The target is the secretion system C-terminal sorting domain-containing protein from Aequorivita, or possibly one domain of it.

Target sequence: MADLAGVNDNALANFSLSPNPASGRVNINTTVAGEKHVVVYDVLGKQVINTTVAGNELNISSLKAGVYMVSVTQNKVSATKKLIVQ

Starting nanobody, numbered sequentially along the chain: QVQLVESGGGVVQAGGSLRLSCAASGSTSNIFTMAWYRQAPGNVRRLVAAILTSDGRTNYEDSVRGRFTISRDNAENTVSLQMNSLKPEDTAIYYCNVNFFSADGDDVYPSWGQGTQVTVSS

This is the structural model for those sequences.
């Protein structure tokens, strides 16, 4: 099955967020270098960030403390991970 | 594994009401949200309403706010969508959704119901 969202299958090789929990910034690590399309949702599915990052660093300084879902798309492959913001 | 059973769809005249219901069974302990999505012909599936299992906070798509109410019955793991003042543009297949974290806690996974048709005639 292809993803509704990359239906949350973890198809991105070695996808991780660090640090997690994070404050201000978080690194989005994937095996393949290059641009990533990043959408962050709160736990109720409201989109709170929608951006493209050229490197690995995502600015999360706008986010209040809480739990978020970070959806990353790279080369038409997507996955979603939990992010804890402090 | 979570199984979702939807009910309550049908045909109704504009201005009418319907109540959708969805029962979740199976491994429900890691569910953190329950939601309704809808898909009109030729369109992508879009969020209609969501509710957190932890504290009952809700979110609604703007076009349904004030007309639709999502609610949850903790005892039966049931989520419902009360749809009032229905309009022809509410016509869609409505899907029950739950989201849970993977066993290691890092990944987010959805589960989906089969969908129930809602048709609002003018």
């Amino acid at each position: 099955m292809a993803d509704l969202a990359g239906v949350n299958d973890n198809a991105l090789a070695n996808f991780s967020l660090s640090p997690n929990p994070a404050s201000g910034r978080v690194n989005i690590n994937t095996t393949v270098a290059g641009e990533k399309h990043v959408v962050v949702y709160d736990v109720l599915g409201k989109q709170v960030i929608n951006t493209t990052v050229a490197g690995n660093e995502l600015n999360i300084s706008s986010l209040k403390a809480g739990v978020y879902m970070v959806s990353v798309t790279q080369n038409k492959v997507s996955a979603t991970k939990k992010l804890i913001v402090q | 594994q979570v199984q979702l059973v939807e009910s309550g769809g049908g045909v109704v005249q504009a201005g009418g009401s319907l109540r959708l219901s969805c029962a979740a069974s199976g491994s429900t302990s890691n569910i953190f949200t329950m939601a309704w999505y809808r898909q009109a012909p030729g369109n992508v599936r879009r969020l209609v309403a969501a509710i957190l299992t932890s504290d009952g906070r809700t979110n609604y798509e703007d076009s349904v706010r004030g007309r639709f109410t999502i609610s949850r019955d903790n005892a039966e793991n049931t989520v419902s969508l009360q749809m009032n003042s229905l309009k022809p543009e509410d016509t869609a297949i409505y899907y029950c959704n739950v989201n849970f974290f993977s066993a290691d806690g890092d990944d987010v996974y959805p589960s989906w119901g089969q969908g129930t048709q809602v048709t609002v005639s003018s």

All structures here were computed rather than measured, so every effect on binding is a prediction.

## Trial 1: N59Y

The first replacement was N59Y in the nanobody's CDR2, where the asparagine rested against the target's L44. The variant ranked higher than the starting design and became the baseline. Y59 kept the same partner, and its aromatic ring probably offered the leucine a broader nonpolar surface than a small amide could.

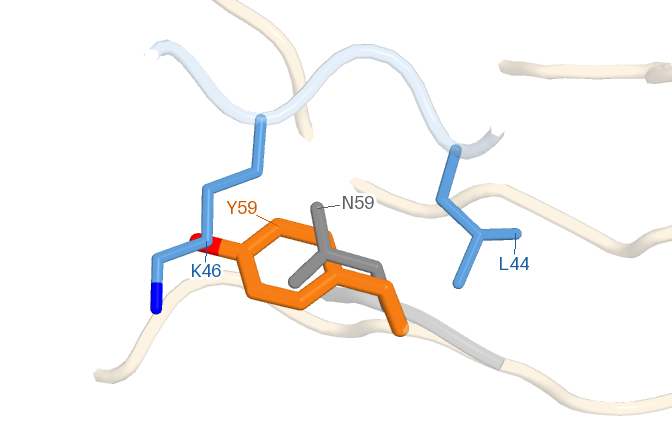
N59Y beside target L44 and K46, with the old side chain in gray, the new one in orange and target residues in blue. Dashes in these pictures mark polar contacts in a single prediction; only those that persist from model to model count as bonds in the text.

## Trial 2: F32Y

F32Y added a hydroxyl to a CDR1 ring that lay against the target's V43 and M69. Predicted affinity fell, and the replacement was dropped. The variant could not be placed reliably on the target, but a plausible explanation is that these hydrophobic neighbors offered the hydroxyl no good hydrogen bond partner.

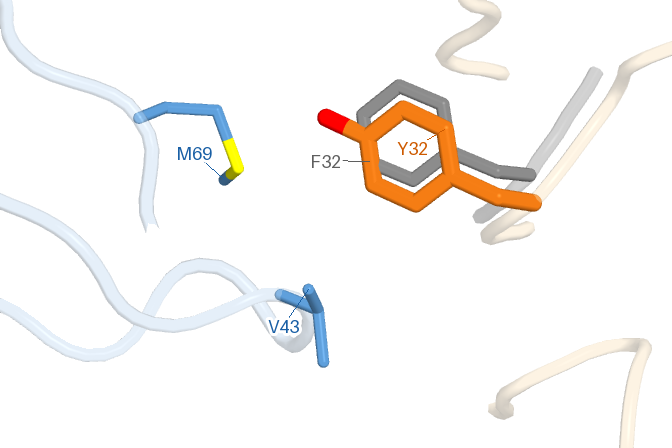
F32Y with target V43 and M69.

## Trial 3: V108D

V108D changed a CDR3 valine that touched target residues M69, T80, K81 and K82 and formed a backbone-to-backbone hydrogen bond with T80. This variant scored far below the baseline. Its binding position was uncertain. Despite the nearby lysines, aspartate probably fitted poorly, since burying a charge against methionine means stripping away its water.

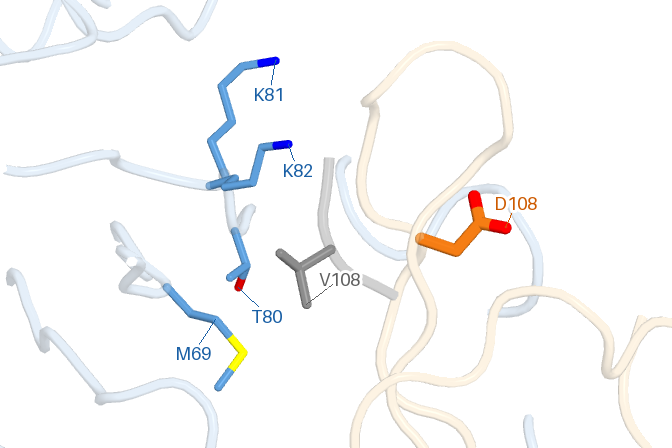
V108D laid onto the earlier design's pose, with target M69, T80, K81 and K82.

## Trial 4: L52V

In CDR2, L52V shortened a side chain that met the target's V43 and L44. The nanobody was predicted to bind more weakly, so leucine stayed. No dependable arrangement of the complex emerged. Valine is also hydrophobic, but it may have lacked the reach to cover both target residues.

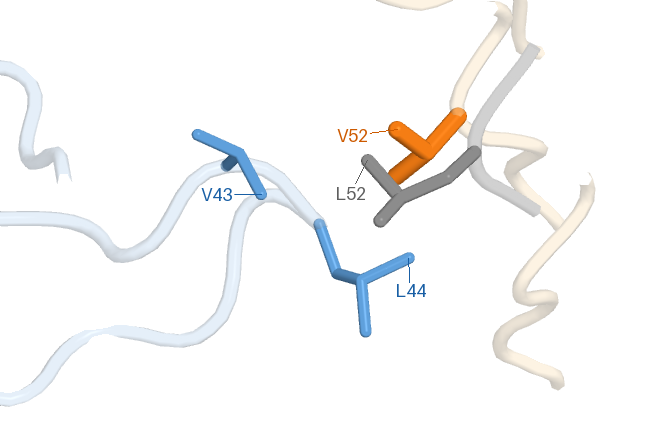
L52V with target V43 and L44.

## Trial 5: A50Y

A50Y put a large ring in CDR2, where alanine's methyl group had touched the target's L44. The replacement was predicted to be very harmful and was discarded. The modeled complex was too uncertain to read contacts from, though tyrosine probably took up space that L44 needed.

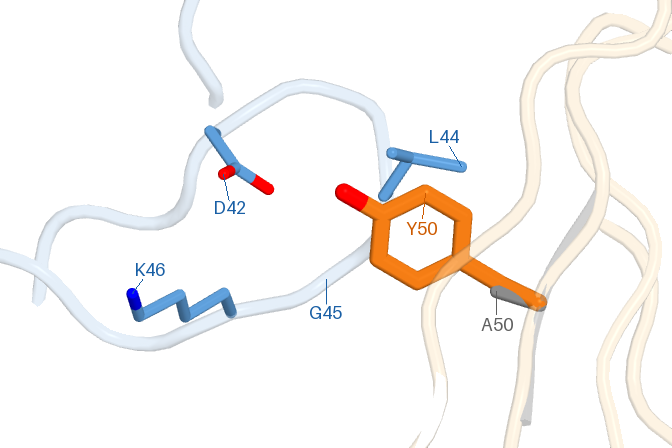
A50Y laid onto the earlier design's pose, with target D42, L44, G45 and K46.

## Trial 6: V108L

V108L lengthened the CDR3 side chain lying against target M69 and T80 through K82, while keeping it nonpolar. It ranked far lower than the baseline. As with aspartate, the variant had no convincing placement. Together, the two results suggested that shape mattered here: valine is compact and branches next to the backbone, which suits an extended, strand-like conformation.

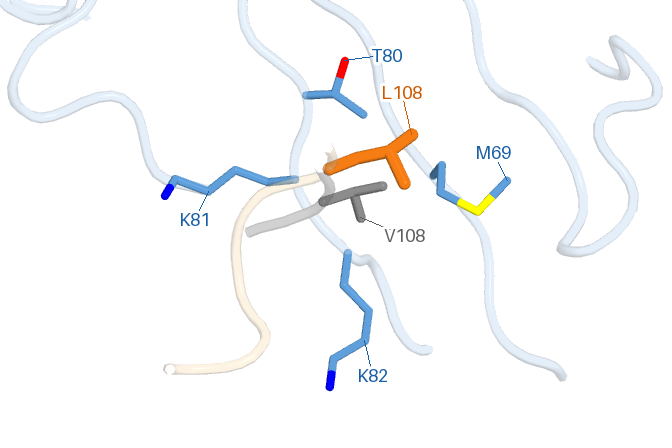
V108L with target M69, T80, K81 and K82.

## Trial 7: P110T

P110T replaced a CDR3 proline that had no consistent partner on the target. Predicted affinity rose, and the variant became the baseline. T110 lay against the target's A5 and G6, while the nanobody's N99 gained a contact with target M69. Removing proline's constraint on the backbone may have let the loop settle closer.

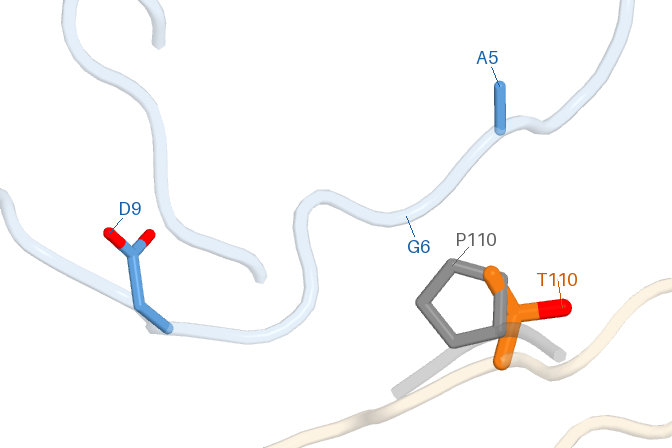
P110T with target A5, G6 and D9.

## Trial 8: D107G

D107G removed the CDR3 side chain that formed a salt bridge with the target's K81. The variant was predicted to bind much more weakly and was set aside. G107 only grazed target T80, and the nanobody's D106 took over the bridge to K81. That substitute apparently fell short, perhaps because its geometry was poorer or because glycine loosened the loop.

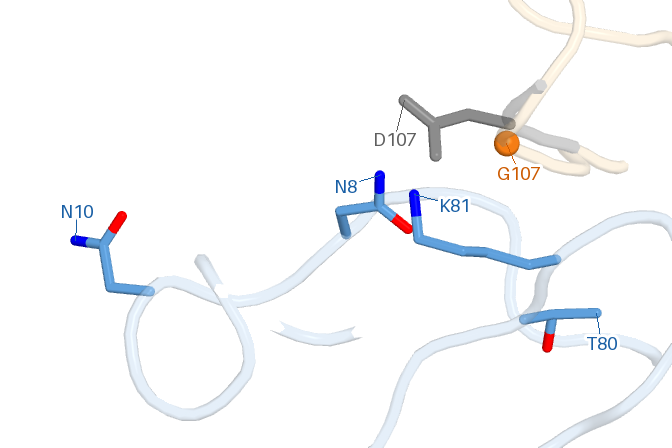
D107G with target N8, N10, T80 and K81.

## Trial 9: L52N and G105A

This trial combined L52N in CDR2 with G105A in CDR3. The leucine had touched target V43 and L44, and the glycine's backbone had hydrogen-bonded to target K82. The pair scored far below the baseline, and neither was kept. With no trustworthy model of the complex, the causes could not be separated. Asparagine may have weakened a hydrophobic contact, and alanine may have strained a turn that needed glycine.

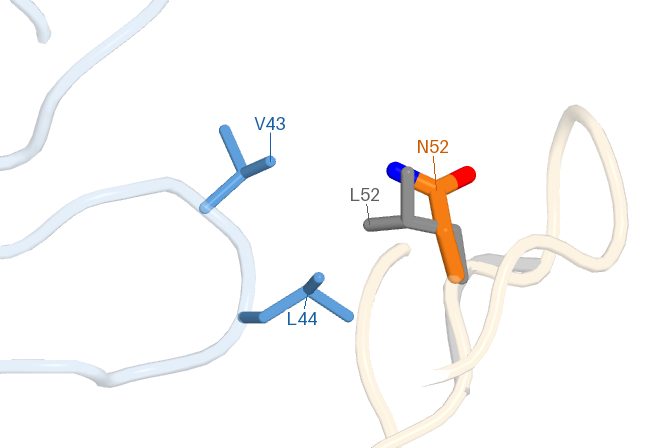
L52N laid onto the earlier design's pose, with target V43 and L44.

## Trial 10: I51V

I51V trimmed a CDR2 residue that only brushed the target's L44. It was predicted to be harmless but brought no gain, so isoleucine remained. V51 made similarly marginal contact. This side chain usually points into a nanobody's core, which could explain why it mattered less than its neighbors at 50 and 52.

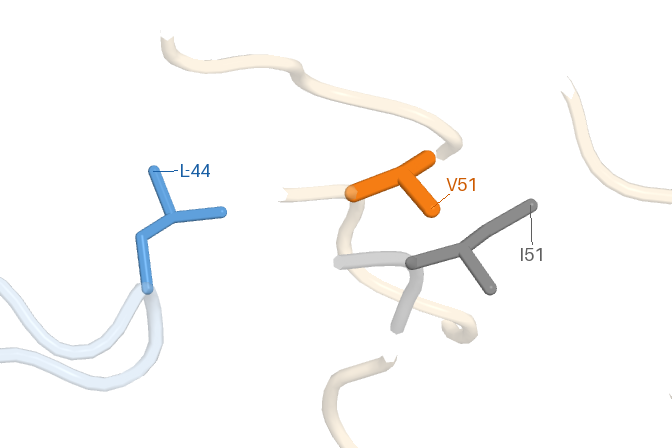
I51V with target L44.

## Trial 11: T33M

T33M changed a CDR1 threonine that touched the target's L44 and hydrogen-bonded to the backbone of its V43. The design ranked lower, leaving the baseline in place. M33 still met L44, but the hydrogen bond vanished, as did the contact between nanobody N99 and target M69. Methionine's side chain cannot donate a hydrogen bond, which probably accounted for part of the loss.

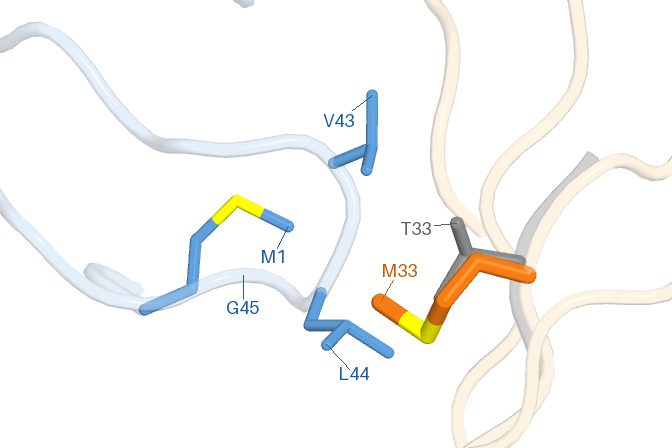
T33M with target M1, V43, L44 and G45.

## Trial 12: F101Y and Y109F

Two CDR3 replacements came together, F101Y and Y109F. F101 had rested against the target's K82, while Y109 had skimmed its V7, N8 and N10. The combination was predicted to bind more tightly, and both were carried forward. Y101 still lay against K82, F109 had no persistent target contact, and nanobody V108 lost touch with target K81. These contacts did not explain the gain, and this trial alone could not assign it to either replacement.

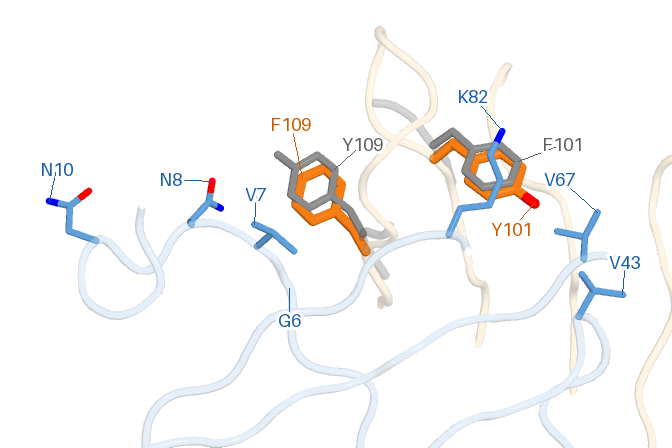
F101Y and Y109F with target G6, V7, N8, N10, V43, V67 and K82.

## Trial 13: A50I

A50I placed a branched, nonpolar side chain where the CDR2 alanine met the target's L44. Predicted affinity fell sharply, and alanine was retained. I50 still touched L44, but the nanobody shifted. Its F32 lost target V43, and its T33 lost both L44 and the hydrogen bond to V43, although V108 regained target K81. As with tyrosine, the likely problem was excess bulk.

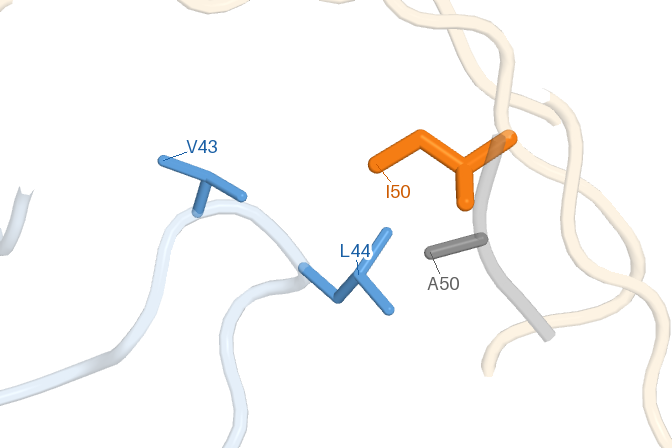
A50I with target V43 and L44.

## Trial 14: F109Y

F109Y restored the original tyrosine at a CDR3 position where phenylalanine had no regular target partner. The variant scored about level with the baseline, which kept F109. Y109 lightly touched target D9 and N10, and the nanobody's framework residue L47 lost contact with target K46.

Because this design retained Y101, the result pointed to F101Y as the likely source of the gain in trial 12. A ring with a polar tip may suit lysine, whose hydrocarbon chain ends in a charge.

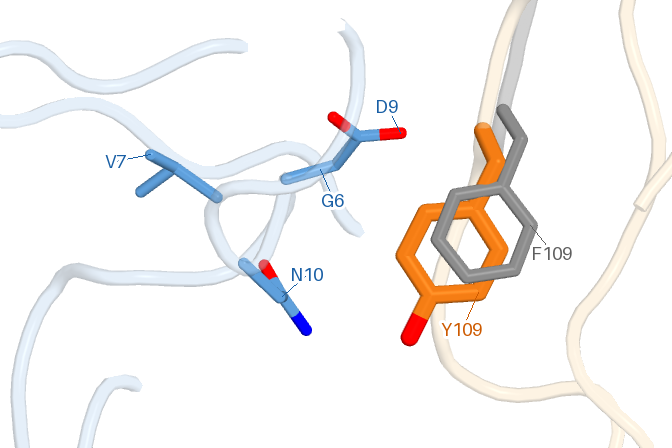
F109Y with target G6, V7, D9 and N10.

## Trial 15: F109I

F109I exchanged that same CDR3 phenylalanine, which made no lasting target contact, for an aliphatic residue. The replacement was predicted to be harmful and was not adopted. I109 also stayed largely clear of the target, so contacts offered no explanation. Since phenylalanine and tyrosine fared alike, an aromatic ring may have helped support the loop itself.

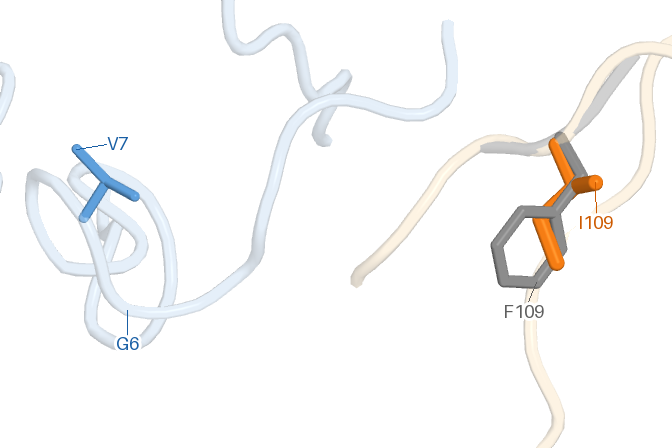
F109I with target G6 and V7.

## Trial 16: T58P

T58P introduced proline at a CDR2 position that had only glancing contact with the target's L44. It ranked below the baseline and was dropped. P58 had no stable target contact. The nanobody's A50 lost target L44 and its L47 lost G45 and K46, although V108 regained K81. Proline may have distorted the local backbone and displaced nearby residues from the target loop.

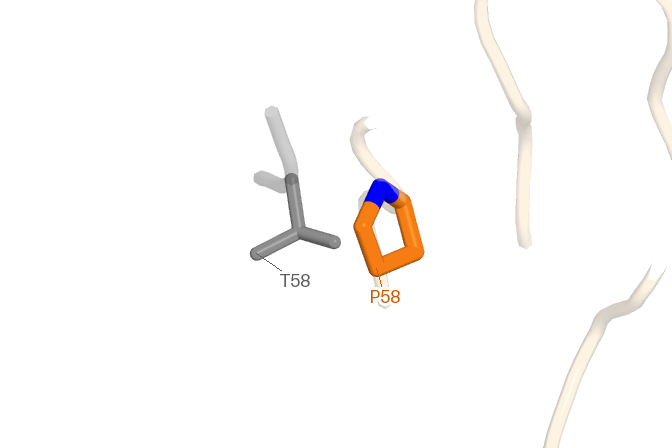
T58P, with no target residue close enough to be drawn.

## Trial 17: T33R

T33R put a long, charged side chain in place of the CDR1 threonine that touched target L44 and hydrogen-bonded to the backbone of V43. The variant was predicted to bind more tightly and became the baseline. R33 hydrogen-bonded to the backbone of L44 instead and lay along L44 and G45. Elsewhere, nanobody V108 recovered target K81, while L47 lost K46. Methionine is also long, so arginine's advantage probably came from combining reach with hydrogen bond donation.

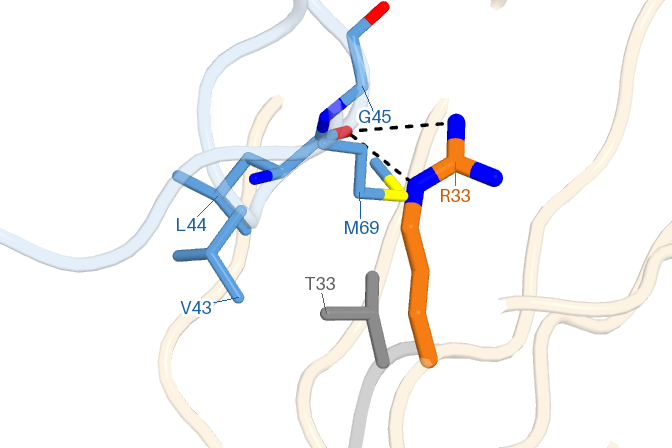
T33R with target V43, L44, G45 and M69.

## The final design

The design from trial 17 was the best overall, carrying T33R, N59Y, F101Y, Y109F and P110T. It ranked far higher than the starting nanobody, and its interface was predicted with confidence.

Final sequence: QVQLVESGGGVVQAGGSLRLSCAASGSTSNIFRMAWYRQAPGNVRRLVAAILTSDGRTYYEDSVRGRFTISRDNAENTVSLQMNSLKPEDTAIYYCNVNFYSADGDDVFTSWGQGTQVTVSS

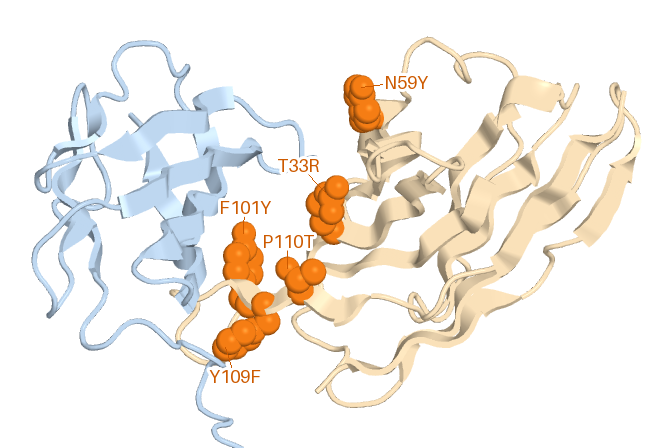
The final complex, with the target in pale blue, the nanobody in pale orange and side chains that differ from the start as orange spheres.

## What this target wants

The predictions favored a binder that gripped two neighboring features. One was the target loop from V43 to K46, where L44 was surrounded by nanobody R33, A50, L52, R57 and Y59. Here they favored a small residue at 50, leucine at 52, tyrosine at 59 and a hydrogen bond donor at 33, with arginine ranking highest. Phenylalanine at 32 spanned target V43 and M69.

The other was the target strand from T80 to K82. Nanobody G105, D106 and V108 held it through backbone hydrogen bonds, D107 supplied the salt bridge to K81, and Y101 lay against K82. The predictions favored valine at 108, either aromatic residue tested at 109, and threonine over proline at 110.

They argued against bulk at 50, a hydroxyl on the ring at 32, methionine at 33, a shorter side chain at 52, proline at 58, glycine at 107, aspartate or leucine at 108, and isoleucine at 109. Even near the target's hydrophobic residues, fit appeared to matter more than added nonpolar surface.